Engineer: This site on a bacterial ferredoxin mixes small nonpolar side chains, prolines and cysteines with acidic residues, much of it in loops. A binder has to cover the greasy parts without stranding the polar groups beside them.

The target sequence is: MAYVIAEPCIGTKDTACADACPVDCIHPKKGEDGNEEAVQLFIDPVECIDCGACVPVCPVSAIYAADDLPDKWAEFQEKNAAHFGR

The starting 93-residue minibinder is: QHLRLSREEAVELFLRAAKRLKEIYREYDDREMIRLEQRFWAAIAMGELKTEEEVRRAYEDLKAELRKQDREASRVMIAHADEMYEELLAANQ

The predicted pose of the binder on its target:
């Protein structure tokens, strides 16, 4: 089960989660194409290894396991996947 | 005995562990091994393991599994886990 970056990330785009991800599945990072245009960071649900490393380092607590994602943010699961064409 | 780490201390410890595991992943490319160890540290940082006994048990189970897998990365990951576990205990004094 993958992790999902939800609404609190919008406008923050803190990169600690990407730095903590051992498989580098969180994009777009600072310096990557699309970072300036993106409203948030996204997790690739296919590459995610379900380790939870990104959760405790997010300063705005934006990241949830898909099973724990609050209903009000259900759309973000699809948004994260769609970013990577999943 | 309950863990006494402040939130800041727990996050700093976790980030050091995660940084090293990212380096090990780049060198050995073993997703399964990285997941095993990173889930242990994430569980502590998220407060899922609350006492020294719970942490010790999970730590021993992690090392047993890393040894059993006997992968190229196992020795390096066990050494990393040992080092970070010692730091955890020192911080919890």
């Amino acid at each position: 089960m993958a992790y999902v970056i939800a609404e609190p990330c919008i406008g923050t785009k803190d990169t600690a989660c990407a730095d903590a991800c051992p498989v580098d599945c969180i994009h777009p990072k600072k310096g990557e194409d699309g970072n300036e245009e993106a409203v948030q960071l996204f997790i690739d649900p296919v590459e995610c290894i379900d380790c939870g490393a990104c959760v405790p380092v997010c300063p705005v607590s934006a990241i949830y396991a898909a099973d724990d994602l609050p209903d009000k943010w259900a759309e973000f699961q699809e948004k994260n996947a769609a970013h990577f064409g999943r | 005995q309950h863990l006494r780490l402040s939130r800041e201390e727990a996050v700093e410890l976790f980030l050091r562990a995660a940084k090293r595991l990212k380096e090990i992943y780049r060198e050995y490319d073993d997703r399964e091994m990285i997941r095993l160890e990173q889930r242990f540290w994430a569980a502590i940082a998220m407060g899922e393991l609350k006492t020294e006994e719970e942490v010790r048990r999970a730590y021993e189970d992690l090392k047993a599994e890393l040894r059993k897998q006997d992968r190229e990365a196992s020795r390096v990951m066990i050494a990393h886990a040992d080092e970070m576990y010692e730091e955890l205990l020192a911080a919890n004094q």

Analyst: Every structure and every effect on binding here is computed, not measured. Each trial makes swaps in the binder and is compared with the parent, the best design so far.

Engineer: The first trial combines Lys22 to Tyr in helix 1 with Ile34 to Ala and Met46 to Gln in helix 2. What happens?

Analyst: The modelled interaction gets much weaker. In the parent, Lys22 hydrogen-bonds to the backbone of target Ala18 and Asp19, Lys22 and Ile34 rest against target Pro22, and Met46 covers target Val55 and Pro56. The variant has no reliable placement, and no single swap can be blamed.

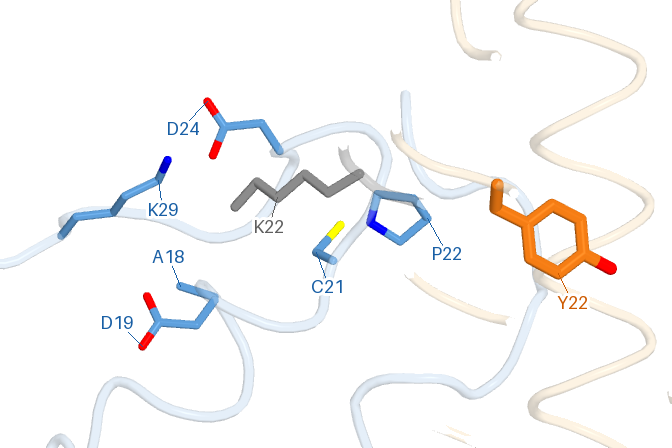
Lys22 to Tyr is overlaid on the parent's pose near target Ala18, Asp19 and Pro22, with the old side chain gray, the new one orange and target residues blue. In every panel, a dashed line is a polar contact in that particular model; a bond that most other predictions lack is treated as absent in the text.

Engineer: What about Gln38 to Met, in helix 2?

Analyst: It is predicted to bind worse. Gln38 lies against target Cys51 and Ala53, whereas the methionine variant's position is uncertain. Those contacts don't explain the loss.

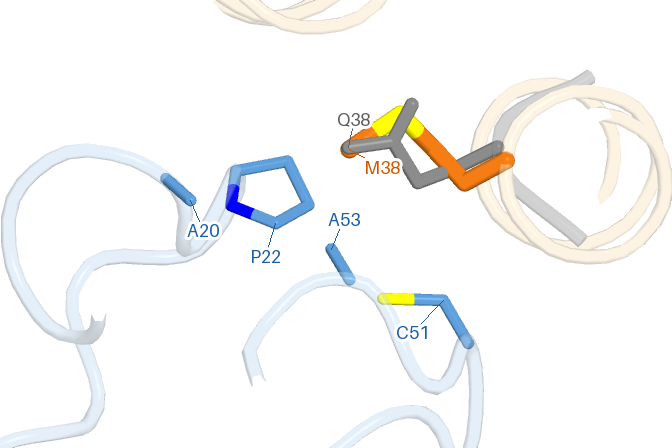
Gln38 to Met is shown with target Ala20, Pro22, Cys51 and Ala53.

Engineer: And Ala42 to Gln, a turn further along?

Analyst: That comes out ahead in the prediction and becomes the parent. Alanine only grazes the target, while glutamine reaches the backbone of target Asp50 and Cys51 with hydrogen bonds, which plausibly accounts for the gain. Contacts along binder helix 1 also rearrange.

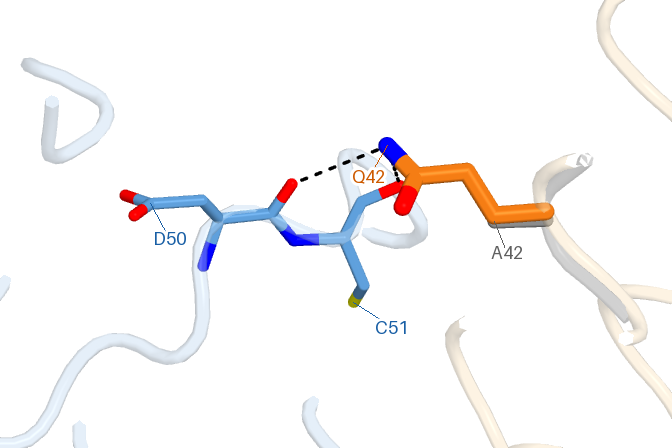
Ala42 to Gln appears beside target Asp50 and Cys51, with the old binder overlaid on the new pose.

Engineer: How do Ala18 to Leu, Leu21 to Tyr and Arg35 to Trp fare together?

Analyst: They are predicted to destabilize the complex greatly. Binder Ala18 touches target Pro22 and Leu21 skims it, both from helix 1, while Arg35 in helix 2 leans on target Ile49. The bulkier replacements may not fit, though there is no dependable pose to confirm that.

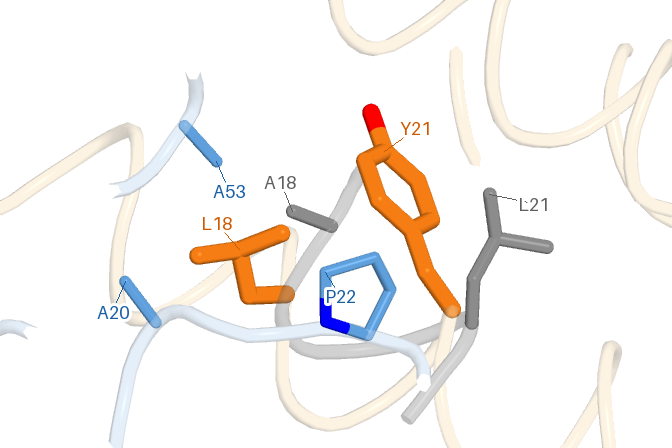
Binder Ala18 to Leu and Leu21 to Tyr are drawn with target Ala20, Pro22 and Ala53.

Engineer: What of Lys22 to Phe, Arg31 to Tyr and Arg35 to Gly?

Analyst: The variant falls far behind in the prediction, with no settled placement. Phenylalanine cannot make Lys22's hydrogen bonds, tyrosine lacks the charge for Arg31's salt bridge from helix 2 to target Glu47, and glycine has no side chain to lay on target Ile49. Any of these could matter.

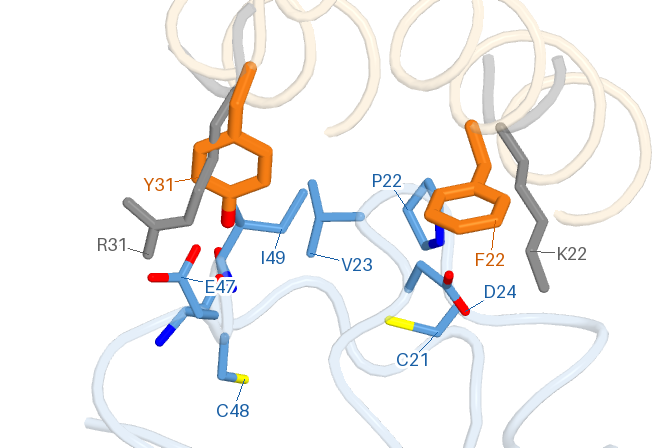
Lys22 to Phe and Arg31 to Tyr are overlaid on the parent's pose near target Pro22, Glu47 and Ile49.

Engineer: And Phe14 to Leu, in helix 1?

Analyst: The modelled interaction gets much stronger, so this is the new parent. Phenylalanine sits on target Gly52 and Ala53; leucine sits on Ala20 and Ala53, and the binder shifts. Binder Arg7 gains a hydrogen bond to the backbone of target Pro56, while Val11 and Leu15 exchange some contacts for target Val57 and Asp19, respectively. The smaller side chain probably lets the helix seat better.

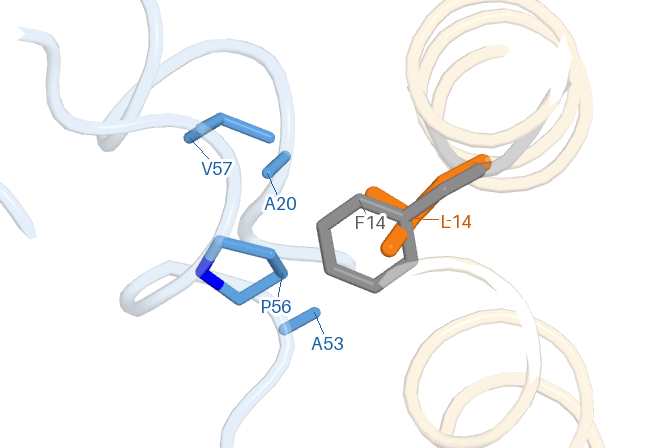
Phe14 to Leu is shown among target Ala20, Ala53, Pro56 and Val57, with the old binder overlaid on the new pose.

Engineer: What does Met46 to Leu do?

Analyst: It is predicted to be harmful. Methionine spans target Val55 and Pro56, but the shorter, branched leucine reaches only Pro56. That loss seems to outweigh gains elsewhere, including a salt bridge from binder Arg39 to target Asp50.

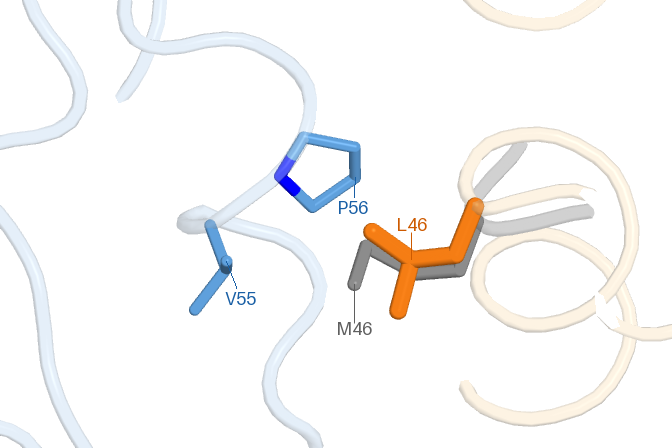
Met46 to Leu appears with target Val55 and Pro56.

Engineer: Take Arg7 to Ile, Arg31 to Leu and Gln38 to Val. How does that go?

Analyst: It is predicted to bind far worse and cannot be placed reliably. All three parent residues hydrogen-bond to target backbone: Arg7 at Pro56, Arg31 at Glu47 and Cys48, and Gln38 at Ala20. Hydrocarbon side chains can supply neither those bonds nor the Glu47 salt bridge, a likely reason for the combined loss.

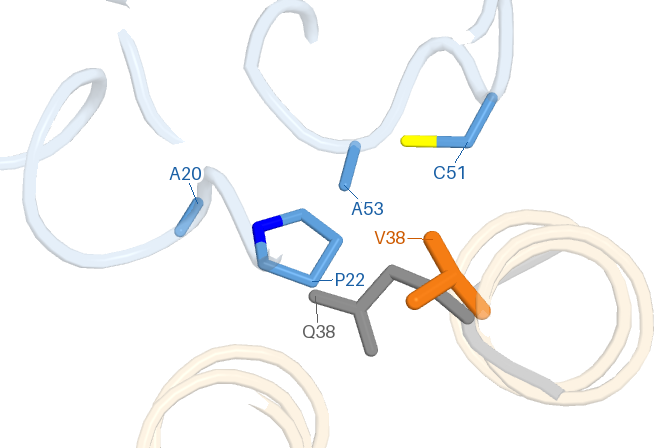
Gln38 to Val is overlaid on the parent's pose with target Ala20, Pro22, Cys51 and Ala53.

Engineer: And Ala64 to Arg, in helix 3?

Analyst: The swap is predicted to be harmless, but brings no gain and isn't kept. Neither residue has a lasting contact with the target.

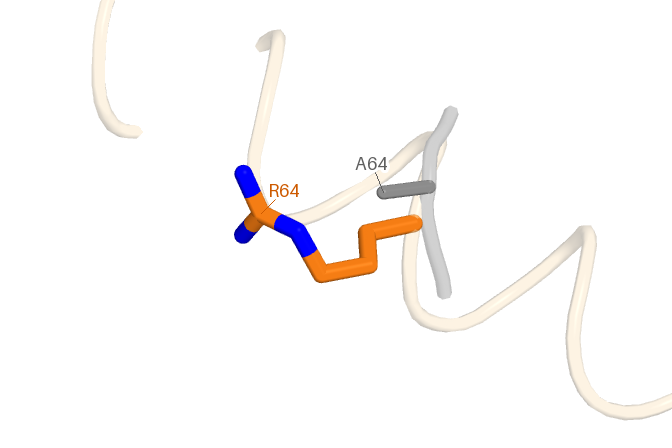
Ala64 to Arg is shown with no target residue close enough to draw.

Engineer: What about Lys22 to Asn by itself?

Analyst: The modelled interaction weakens sharply. Lysine lies across target Pro22 and hydrogen-bonds to the backbone of target Ala18; the variant's pose is unresolved. Asparagine removes a positive charge near target Lys29, but is probably too short to do both of lysine's jobs.

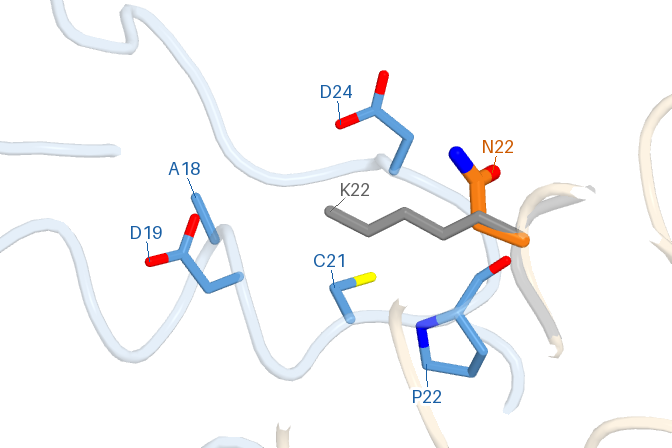
Lys22 to Asn is overlaid on the parent's pose near target Ala18, Asp19 and Pro22.

Engineer: How about Ile34 to Met, Gln38 to Arg and Ala45 to Met, all in helix 2?

Analyst: They come out far behind in the prediction, leaving no trustworthy pose. In the parent, Ile34 meets target Pro22 and Ile49, Gln38 nestles among target Pro22, Cys51 and Ala53, and Ala45 touches target Pro56. Longer side chains may collectively crowd this face.

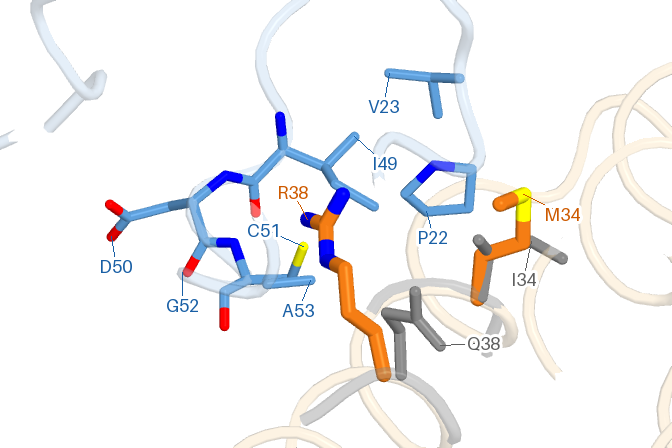
Gln38 to Arg and Ile34 to Met are overlaid on the parent's pose near target Pro22, Ile49, Cys51 and Ala53.

Engineer: What comes of Asp29 to Gly in a loop, Gln42 to Ala, and Ala91 to Leu in helix 4?

Analyst: Together they are predicted to stabilize the complex, and all are carried forward. In the parent, Gln42 now rests on target Gly52, Ala53 and Pro56 without its earlier hydrogen bonds, so the shifted pose may have made it dispensable. Alanine keeps only the Ala53 contact. Binder positions 29 and 91 have no persistent target contact before or after, so the contacts leave the gain unexplained.

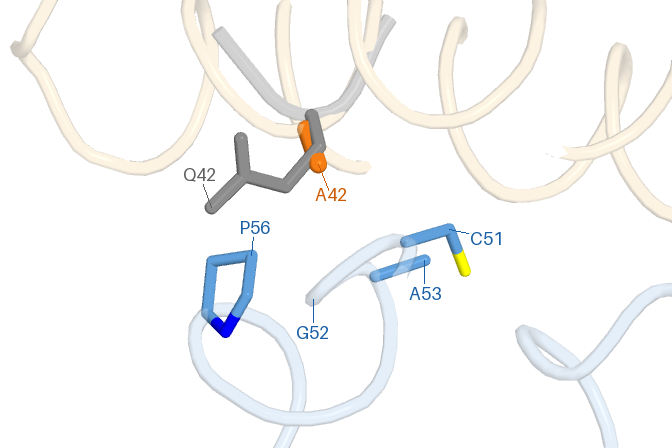
Gln42 to Ala is drawn with target Cys51, Gly52, Ala53 and Pro56.

Engineer: And the reversal Gly29 to Asp?

Analyst: Predicted binding is about the same, and the parent keeps glycine. Neither residue engages the target. This suggests that the previous gain comes from position 42, position 91 or both.

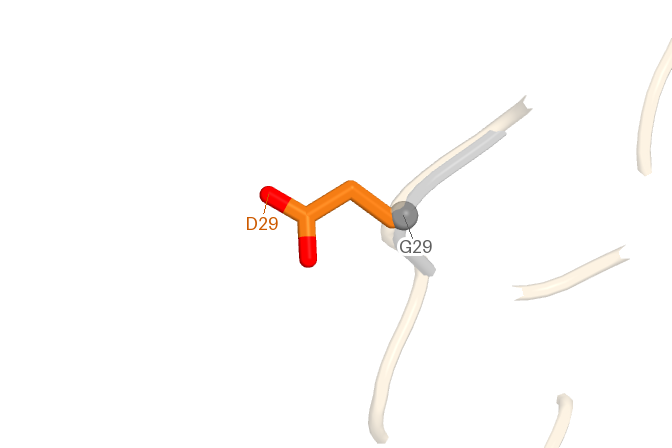
Gly29 to Asp appears with no target residue within drawing range.

Engineer: What about Met33 to Ala, in helix 2?

Analyst: It comes out level in the prediction and is not retained. Although this helix lines the interface, neither side chain at position 33 holds a contact with the target.

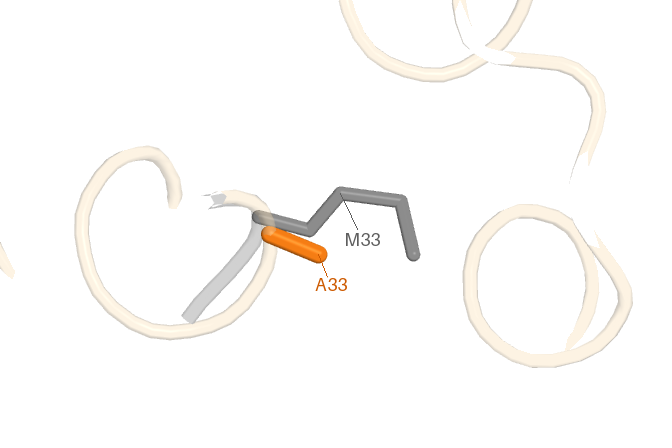
Met33 to Ala is shown without any nearby target residue.

Engineer: How does Gln38 to Met fare on the current parent?

Analyst: This time it is predicted to be harmless, though glutamine stays. Methionine keeps contact with target Pro22 and Cys51 but gives up Ala53 and the hydrogen bond to Ala20, and binder Lys22 loses its backbone bond too. Those bonds appear dispensable here. Since the same swap sets the starting design back, its effect seems to depend on the surrounding design.

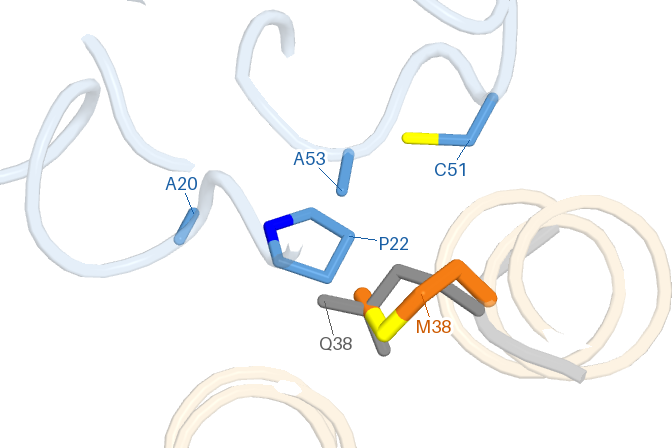
Gln38 to Met appears among target Ala20, Pro22, Cys51 and Ala53.

Engineer: And Ala90 to Arg, in helix 4?

Analyst: The modelled interaction is essentially unchanged, so the parent stands. Neither residue makes sustained contact with the target.

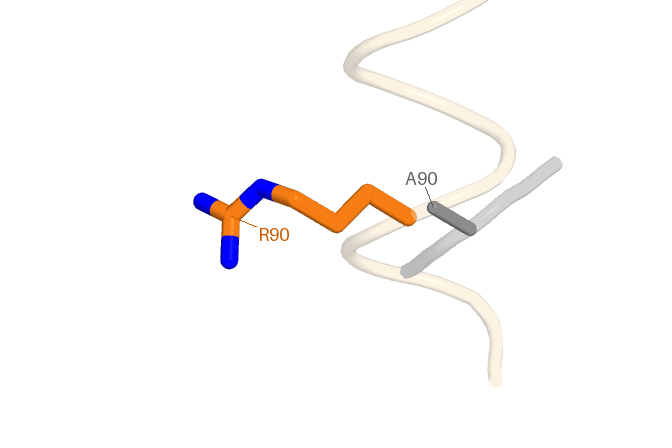
Ala90 to Arg is shown with no target residue near enough to include.

Engineer: What happens with Lys22 to Arg, Ile44 to Ala and Met46 to Ser?

Analyst: That design is predicted to bind worse. Arg22 still covers target Pro22 and finds backbone partners at Asp19 and Cys21, and binder position 44 stays off the interface. Ser46 loses target Val55, while binder Ala45 loses target Pro56. The Val55 loss echoes the leucine trial, making position 46 a reasonable suspect, though it isn't isolated.

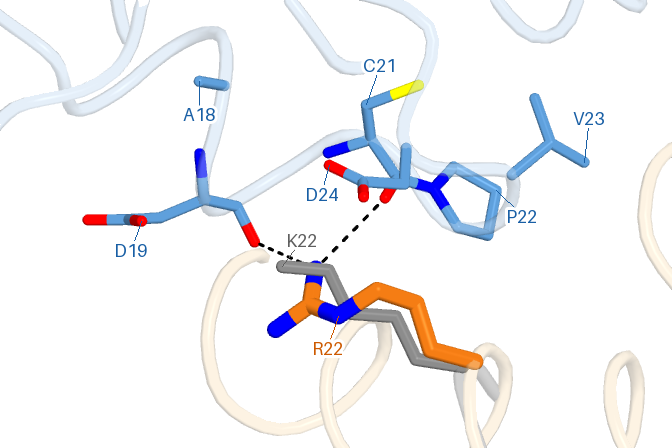
Lys22 to Arg is drawn with target Ala18, Asp19, Cys21 and Pro22.

Engineer: What about Ile34 to His?

Analyst: The prediction is roughly a tie, and isoleucine stays. Histidine only brushes target Pro22 and Ile49, where isoleucine sits firmly. New contacts from binder Leu21 to target Pro22 and from binder Lys22 to target Asp19 may compensate.

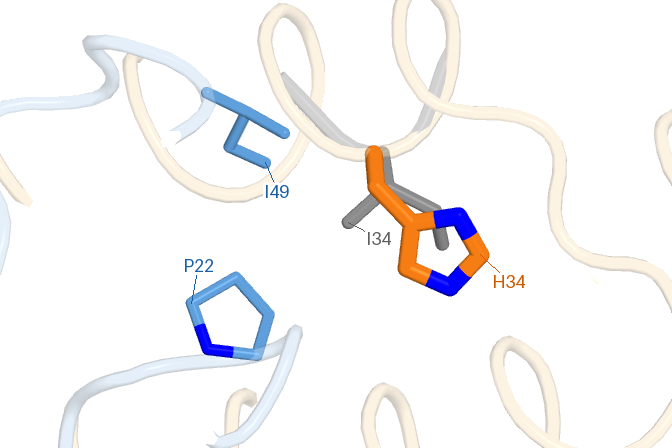
Ile34 to His appears beside target Pro22 and Ile49.

Engineer: And Leu21 to Phe?

Analyst: It is predicted to bind about as well as the parent and isn't adopted. The ring rests on target Pro22, which leucine hardly reaches, and binder Lys22 adds contacts with target Asp19, Cys21 and Asp24. More contact does not necessarily improve predicted binding.

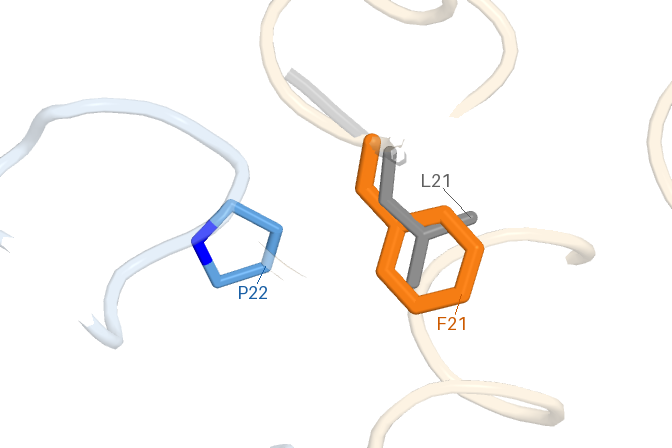
Leu21 to Phe is shown with target Pro22.

Engineer: Which design is best overall?

Analyst: The one carrying Phe14 to Leu, Asp29 to Gly and Ala91 to Leu, with position 42 back at alanine. It is predicted to bind far better than the start, and its interface is modelled with confidence.

Its sequence is: QHLRLSREEAVELLLRAAKRLKEIYREYGDREMIRLEQRFWAAIAMGELKTEEEVRRAYEDLKAELRKQDREASRVMIAHADEMYEELLALNQ

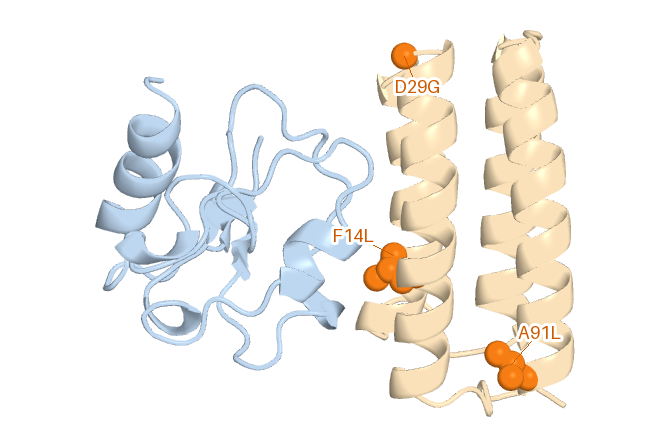
The whole final complex shows the target in pale blue and the binder in pale orange, with side chains that differ from the start as orange spheres.

Engineer: So what does this target want from a binder?

Analyst: The predictions favor two helices that fit closely over its nonpolar residues, with long polar side chains reaching its backbone. On helix 1, they prefer leucine to phenylalanine at position 14, beside target Ala53, and a long hydrogen-bond donor such as Lys22 across target Pro22. Leu15, Ala18 and Tyr25 of the binder add packing, and Arg7 bonds to the backbone of target Pro56.

On helix 2, they favor methionine at 46, long enough to cover target Val55 as well as Pro56. Arg31 pairs with target Glu47 and Arg35 lies on target Ile49, though support for both comes only from combined swaps. Position 34 accepts isoleucine or histidine, while the preferences at 38 and 42 appear to depend on context. The predictions argue against shortening 22 or 46, replacing several backbone-bonding residues with hydrophobic ones, or adding bulk at several closely packed positions at once.